Side-chain edits in a minibinder against a HAD family hydrolase

This site on a HAD family hydrolase from candidate division NC10 mixes nonpolar side chains, exposed backbone and charged groups across helices, a strand and loops. A binder must cover the nonpolar surface without leaving buried polar groups unpaired.

Target sequence: MPDVVTQAARLWLFDIDGTLVAPSEDQLDAWVATFREVFGLELAPAAITAHLGQTFAEIVGAVIGAEGQPVPSPRIPEALAAYTRHVRKALAARPARLLPGARELLHFLRARGDVVGIVTGNFAGEGEPKLTGVGLRDLLDVVVYADLATHARDALLRRALAAARARGFRGDFADTVVVGDSVHDIRSARRTGALAIAVCTGLTPPDMLVAARPDHLVPDLPSLLVTLRKDGVRWVPSARPD

Starting binder sequence: MSKRQRKKKFKKDIKDLFDSLKELSYLMSQEKSLNGGSLSLSEVLFYGRVYLQIFKKIFEKIKEYFS

Structure prediction before any mutation:
Amino acid sequence: MPDVVTQAARLWLFDIDGTLVAPSEDQLDAWVATFREVFGLELAPAAITAHLGQTFAEIVGAVIGAEGQPVPSPRIPEALAAYTRHVRKALAARPARLLPGARELLHFLRARGDVVGIVTGNFAGEGEPKLTGVGLRDLLDVVVYADLATHARDALLRRALAAARARGFRGDFADTVVVGDSVHDIRSARRTGALAIAVCTGLTPPDMLVAARPDHLVPDLPSLLVTLRKDGVRWVPSARPD
Amino acid sequence: MSKRQRKKKFKKDIKDLFDSLKELSYLMSQEKSLNGGSLSLSEVLFYGRVYLQIFKKIFEKIKEYFS
């Protein structure tokens, strides 16, 4: 019966930053500039990196709340506009870099009949230039960006599953794999029942990823690809309690 | 923070870090199983580095509590 477990088509949902695309000081600088411009806060990058991987509003709320400002902020639309200006300027000067193994992994998954997509806390104004600039856009069946109406990572995952089903995917979250570099990727995958794979190519220390209880932990995408090529691999979500 | 609150926080922080060691051991055991019962050198070094990070945090918490 080994073929039944490993033969089912799966939906693979990847984060962008720290997973497919290298993290950048320019992106952190854009965050620092946004908090300075909109909230009057001068922050060390570490105060921001702890919260990356959430939706835009969640990141802003966590950061300004830690600084004693009211949450939720009425200035989220202003903050988004400022962030978008800063990050697009940075991307124009220094384009995003594809992480090693990203393109090869997506090709492998598609070649075996899996559906491949993106779920990200990026808004389209940031994320689309990154995906196009690194040459991944033609490999993606589904792309879900955050927007101001949809803040929760779980809701973005549900939107991605619905979009995949509209294109003929017949599975559910038990047939879905989330690959990400942040605690929030892991936690949202676990809450929905998807399989959570943590990669260590982002800014989150690996021990923090372990504490979030992923189903698998790999150092990078090339290592994940090596594991995926092994016969008899069973990729099922953990039954462990949260 | 009171002495009682400091002790309670310390005990929780240490328990959480030991739970992370258990979780890391589980993750390593899964990878070993996928590899047919062994780990490559690069995998051993990867898990070793993560173990070291957790041990460093345990020592930091101990140092912090007793300082």

All structures and binding effects here are computed, and none has been tested by experiment.

1. The model suggests that Tyr26Asp/Gln30His, in binder helix 1, leaves affinity lower than before. Tyr26 rests against target Arg240, whereas Asp26 has no stable partner. His30, like Gln30, only grazes target Asp215 and His216. Binder Tyr47 also loses its hydrogen bond to the target Leu217 backbone. The step does not separate the two edits, and both are discarded.

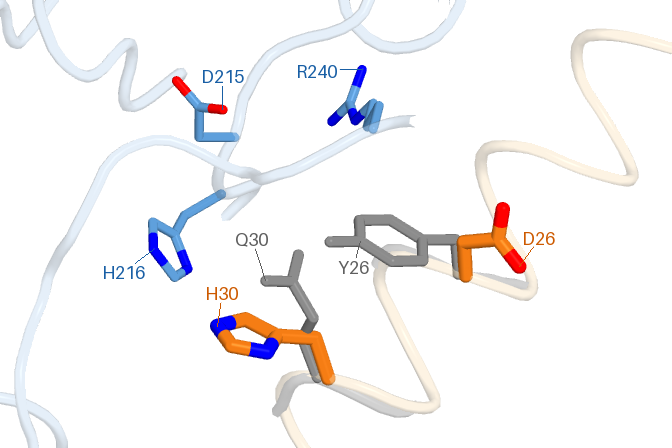
Tyr26Asp/Gln30His near target Asp215, His216 and Arg240, with old side chains gray, new ones orange and target residues blue. The close-ups each come from a single predicted structure, whose polar contacts are dashed; the description keeps to bonds found in a majority of the models.

2. Asn35Leu, in helix 1, is predicted to improve binding. Asn35 hydrogen-bonds to target Lys230. Leu35 keeps a backbone hydrogen bond with that residue and lies against target Val226, Thr227 and Lys230, while binder Glu31 gains packing against target Thr227. Covering the nonpolar parts of these side chains probably accounts for the gain. The edit is carried forward.

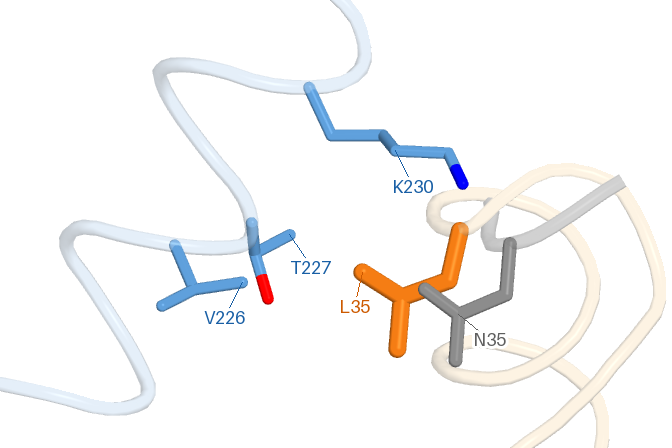
Asn35Leu with target Val226, Thr227 and Lys230.

3. The Leu27Gln/Tyr47Phe form is expected to grip the target far less tightly. In helix 1, Leu27 contacts target Val210, Pro214, His216 and Leu217. Gln27 stays against the last two and hydrogen-bonds to the backbone of Pro214 and Leu217. In helix 2, Phe47 lacks the hydroxyl that bonds to target Leu217. The new bonds may not repay the cost of burying a polar amide, although the glutamine is not tested alone. The pair is dropped.

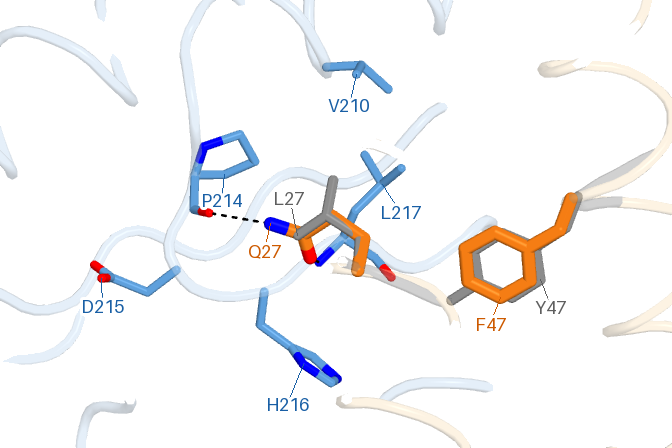
Leu27Gln/Tyr47Phe with target Val210, Pro214, His216 and Leu217.

4. The computed effect of Lys57Arg, in helix 2, is about neutral. Both side chains lie against target Asp207 and form a salt bridge with it, so either positive group appears to serve. Lys57 stays.

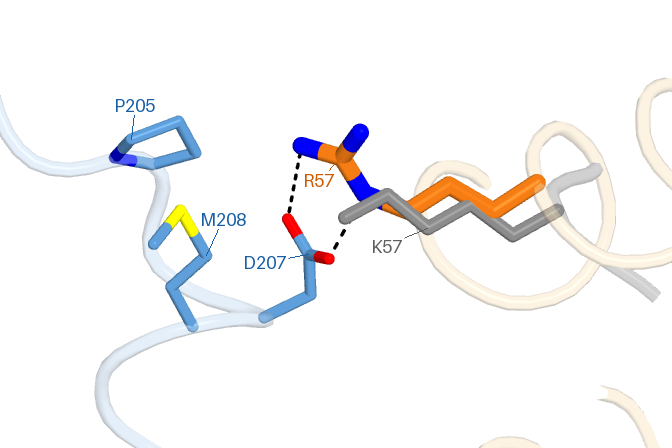
Lys57Arg with target Pro205, Asp207 and Met208.

5. The model suggests that Tyr47Leu leaves affinity far below that of the best design so far. Leu47 loses the hydrogen bond to the target Leu217 backbone and scarcely reaches that residue. The binder shifts, separating its Tyr26 from target Pro241 and its Leu27 from target Val210 and His216, although its Glu43 gains a salt bridge to target Lys230. The tyrosine's ring or hydroxyl may therefore help seat the binder, and Tyr47 is retained.

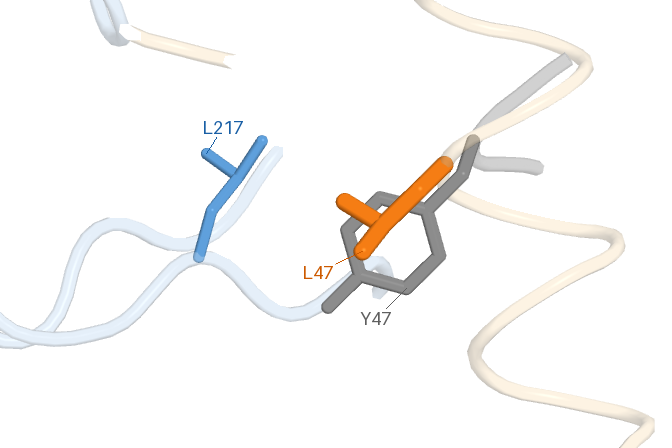
Tyr47Leu with target Leu217.

6. Glu23Tyr/Tyr47Phe improves predicted binding. In helix 1, Glu23 touches target Val210 and Arg213 and forms salt bridges with Arg213 and Arg240. Tyr23 gives up the bridges but keeps the packing, extends it to target Pro214 and Pro241, and hydrogen-bonds to the Pro214 backbone. Phe47 again loses the bond to target Leu217. Elsewhere, binder Gln53 gains a bond to the target Asp207 backbone, and binder Glu31 loses its packing against target Thr227. The broader contact of Tyr23 plausibly explains the gain, but is not isolated. Both edits are carried forward.

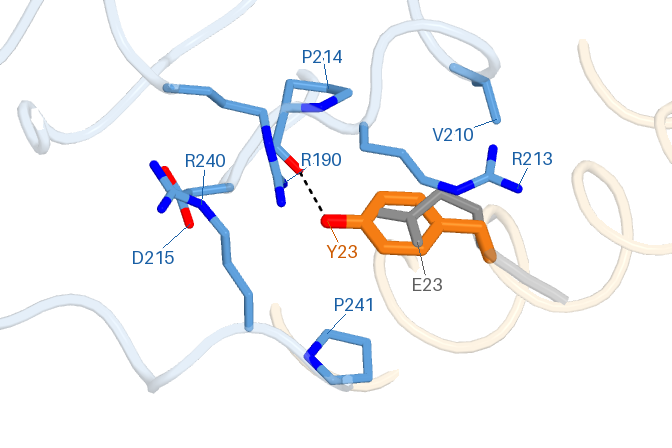
Glu23Tyr with target Val210, Arg213, Pro214, Arg240 and Pro241.

7. The Leu24Glu/Phe47Leu form is predicted to hold the target far less tightly. Beforehand, Leu24 in helix 1 rests on target Val210 and Phe47 brushes target Leu217. The variant cannot be placed reliably, so its contacts are unknown. A charge beside valine is likely to be costly, and leucine at binder position 47 is already unfavorable in step 5, so either edit could be responsible. Neither is kept.

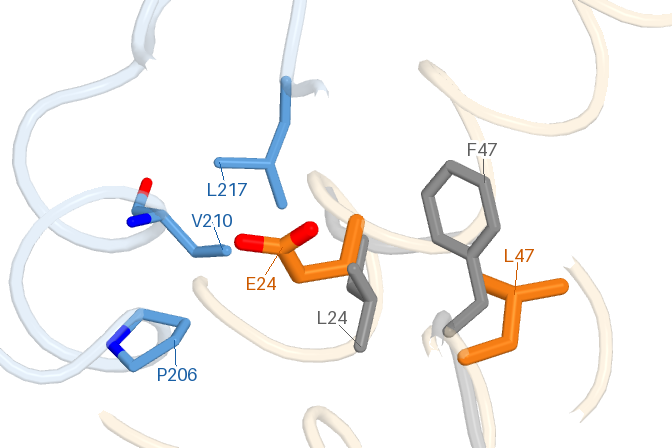
Leu24Glu/Phe47Leu laid onto the earlier design's pose, with target Pro206, Val210 and Leu217.

8. The modeled effect of Phe47Trp/Ile54Met, both in helix 2, is roughly neutral. Trp47 settles against target Leu217, which Phe47 hardly reaches, and Met54 adds target Val210 to the Asp207 contact made by Ile54. Binder Gln30 and Leu34 also gain packing, but binder Gln53 loses its bond to target Asp207. These changes may offset one another, and the edits are not adopted.

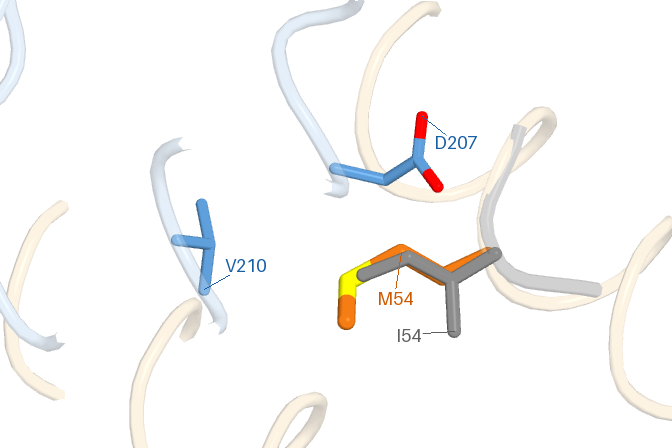
Ile54Met with target Asp207 and Val210.

9. The model suggests that Tyr26Leu leaves affinity about where it was. Tyr26 here bonds to the target Ala239 backbone and lies against Pro241, whereas Leu26 only skims Ala239. Binder Tyr23 loses contact with target Val210, but binder Gln30 gains hydrogen bonds to target Asp215 and His216, which may compensate. Tyr26 stays.

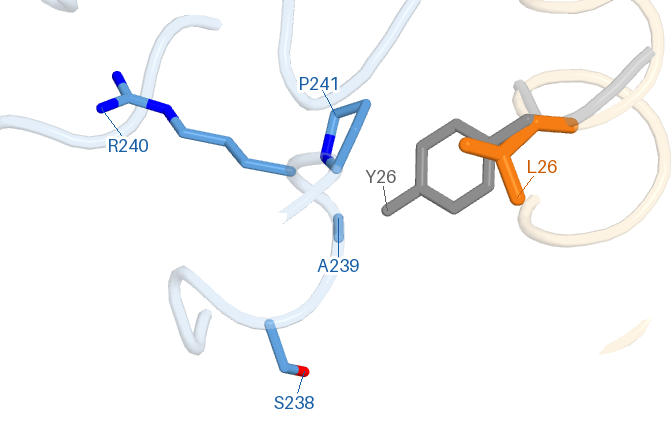
Tyr26Leu with target Ser238, Ala239, Arg240 and Pro241.

10. Ser38Glu has essentially no effect on predicted binding. Neither side chain makes lasting contact with the target from this binder loop, so the added charge probably remains in solvent. Binder Gln53 loses its bond to target Asp207 at no evident cost. The edit is not kept.

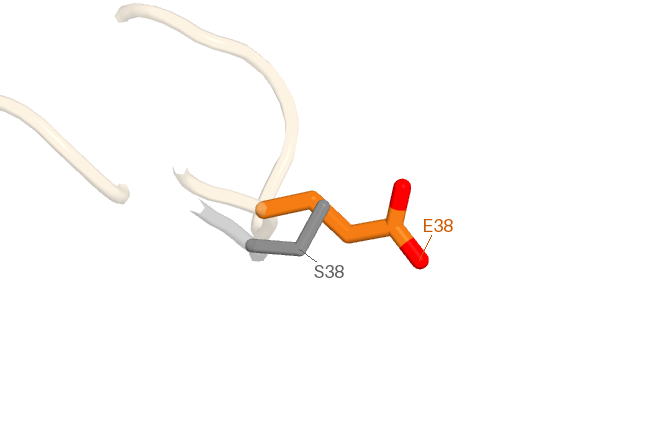
Ser38Glu, with no target residue close enough to be drawn.

11. The Asp19Gly/Ser20Asn form is expected to grip the target more tightly. In helix 1, Ser20 only grazes target Val210, Ala211 and Arg213, while the longer Asn20 meets Ala211 and hydrogen-bonds to Arg213. Binder residue 19 has marginal contact with that arginine before and after. The contacts point to the reach of the amide, though a contribution from glycine cannot be excluded. Both edits enter the best design so far.

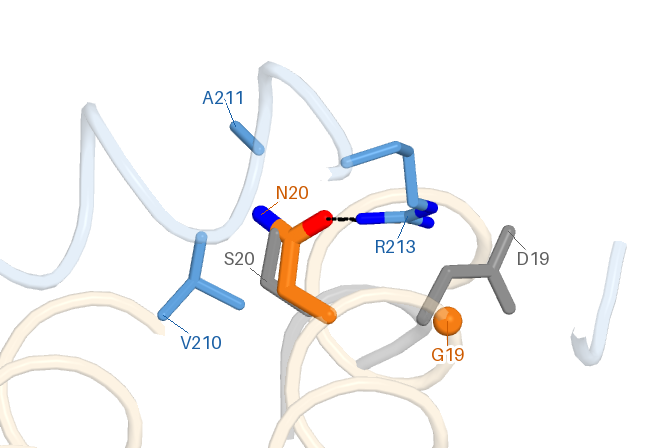
Asp19Gly/Ser20Asn with target Val210, Ala211 and Arg213.

12. The computed effect of Glu31Asn/Leu35Gln, in helix 1, is close to neutral. Glu31 hydrogen-bonds to target Thr227, whereas Asn31 bonds to the target Leu217 backbone. Gln35 replaces the leucine's packing against target Thr227 and Lys230 with a bond to Thr227, and binder Leu34 gains contact with target Trp235. The new interactions seem to balance those lost, and the pair is set aside.

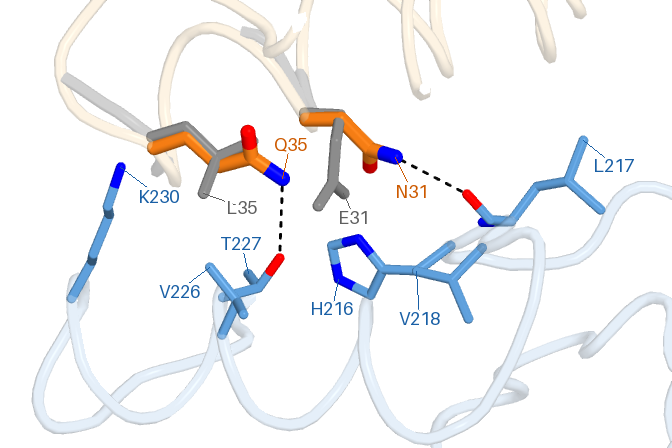
Glu31Asn/Leu35Gln with target Leu217, Thr227 and Lys230.

13. The model suggests that Tyr26Arg/Gln30Val leaves affinity little changed. Tyr26 now lies along target Ala239, Arg240 and Pro241, of which Arg26 retains only Pro241. Gln30 brushes target Val236 and Ser238, while Val30 sits against Pro237 and Ala239. This nonpolar contact may offset the losses, which include binder Tyr23's packing against target Arg240 and Pro241. Neither edit is adopted.

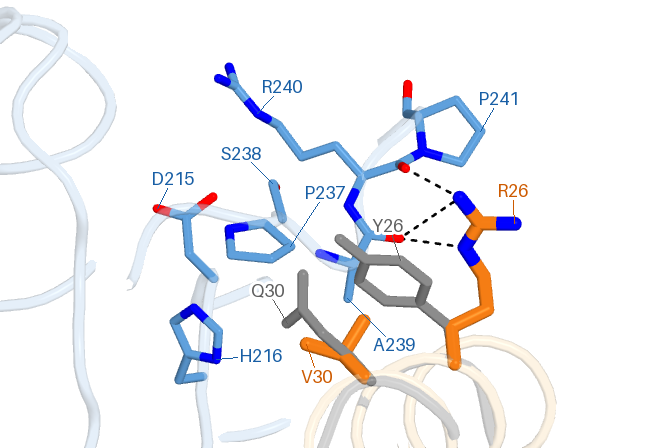
Tyr26Arg/Gln30Val with target Pro237, Ala239, Arg240 and Pro241.

14. Tyr26Glu has no appreciable effect on modeled binding. Glu26 gives up the ring's contacts with target Ala239, Arg240 and Pro241, while binder Gln30 gains a bond to the target Asp215 backbone. Exchanging this ring for an acid is thus tolerated here, so that alone does not readily explain step 1. Tyr26 is retained.

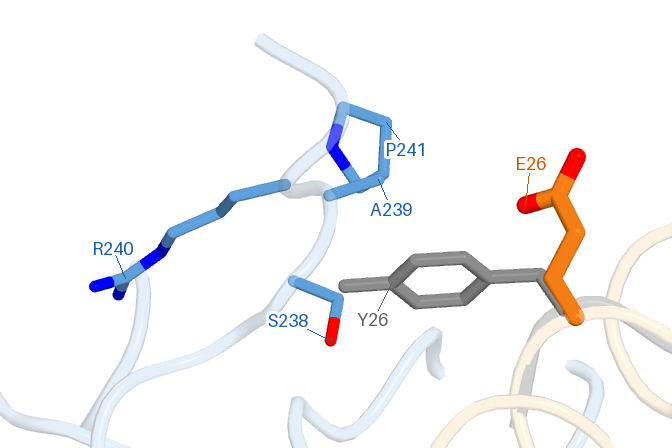
Tyr26Glu with target Ser238, Ala239, Arg240 and Pro241.

15. The Glu31Ser/Phe47Tyr form is predicted to grip the target about as tightly as before. The short Ser31 loses the hydrogen bond to target Thr227, Tyr47 restores the one to the target Leu217 backbone, and binder Leu34 gains contact with target Trp235. The changes may cancel, or each may matter little. The edits are not carried forward.

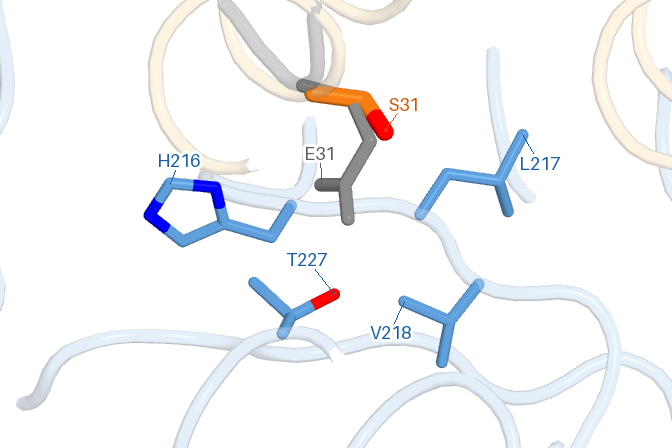
Glu31Ser with target His216, Leu217, Val218 and Thr227.

The best design overall comes from step 11 and carries Asp19Gly/Ser20Asn/Glu23Tyr/Asn35Leu/Tyr47Phe. Its predicted binding is far better than that of the starting binder, and its interface is modeled with confidence.

Final binder sequence: MSKRQRKKKFKKDIKDLFGNLKYLSYLMSQEKSLLGGSLSLSEVLFFGRVYLQIFKKIFEKIKEYFS

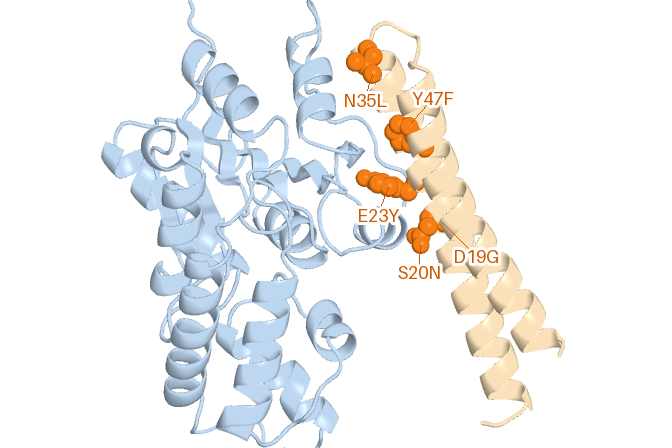
The final complex, with the target pale blue, the binder pale orange and side chains that differ from the start as orange spheres.

In binder helix 1, the predictions favor nonpolar side chains at the center: Leu24 against target Val210, and Leu27 against target Pro214, His216 and Leu217. Beside them they favor Tyr23, an aromatic that also bonds to the target backbone, and Asn20, an amide that reaches target Arg213, although each arrives with a second edit. Binder Leu34 and Leu35 cover the surface around target Thr227, with leucine preferred to asparagine at position 35.

In binder helix 2, Phe46 covers the target strand and Val50 meets target Pro206, though neither is varied. Either lysine or arginine at position 57 pairs with target Asp207. Binder position 47 appears to need an aromatic ring more than a hydroxyl, while positions 26 and 38 tolerate the single edits tried. The predictions argue against leucine at position 47 and, from paired edits only, against Glu24, Gln27 and the combination of Asp26 with His30 in the binder.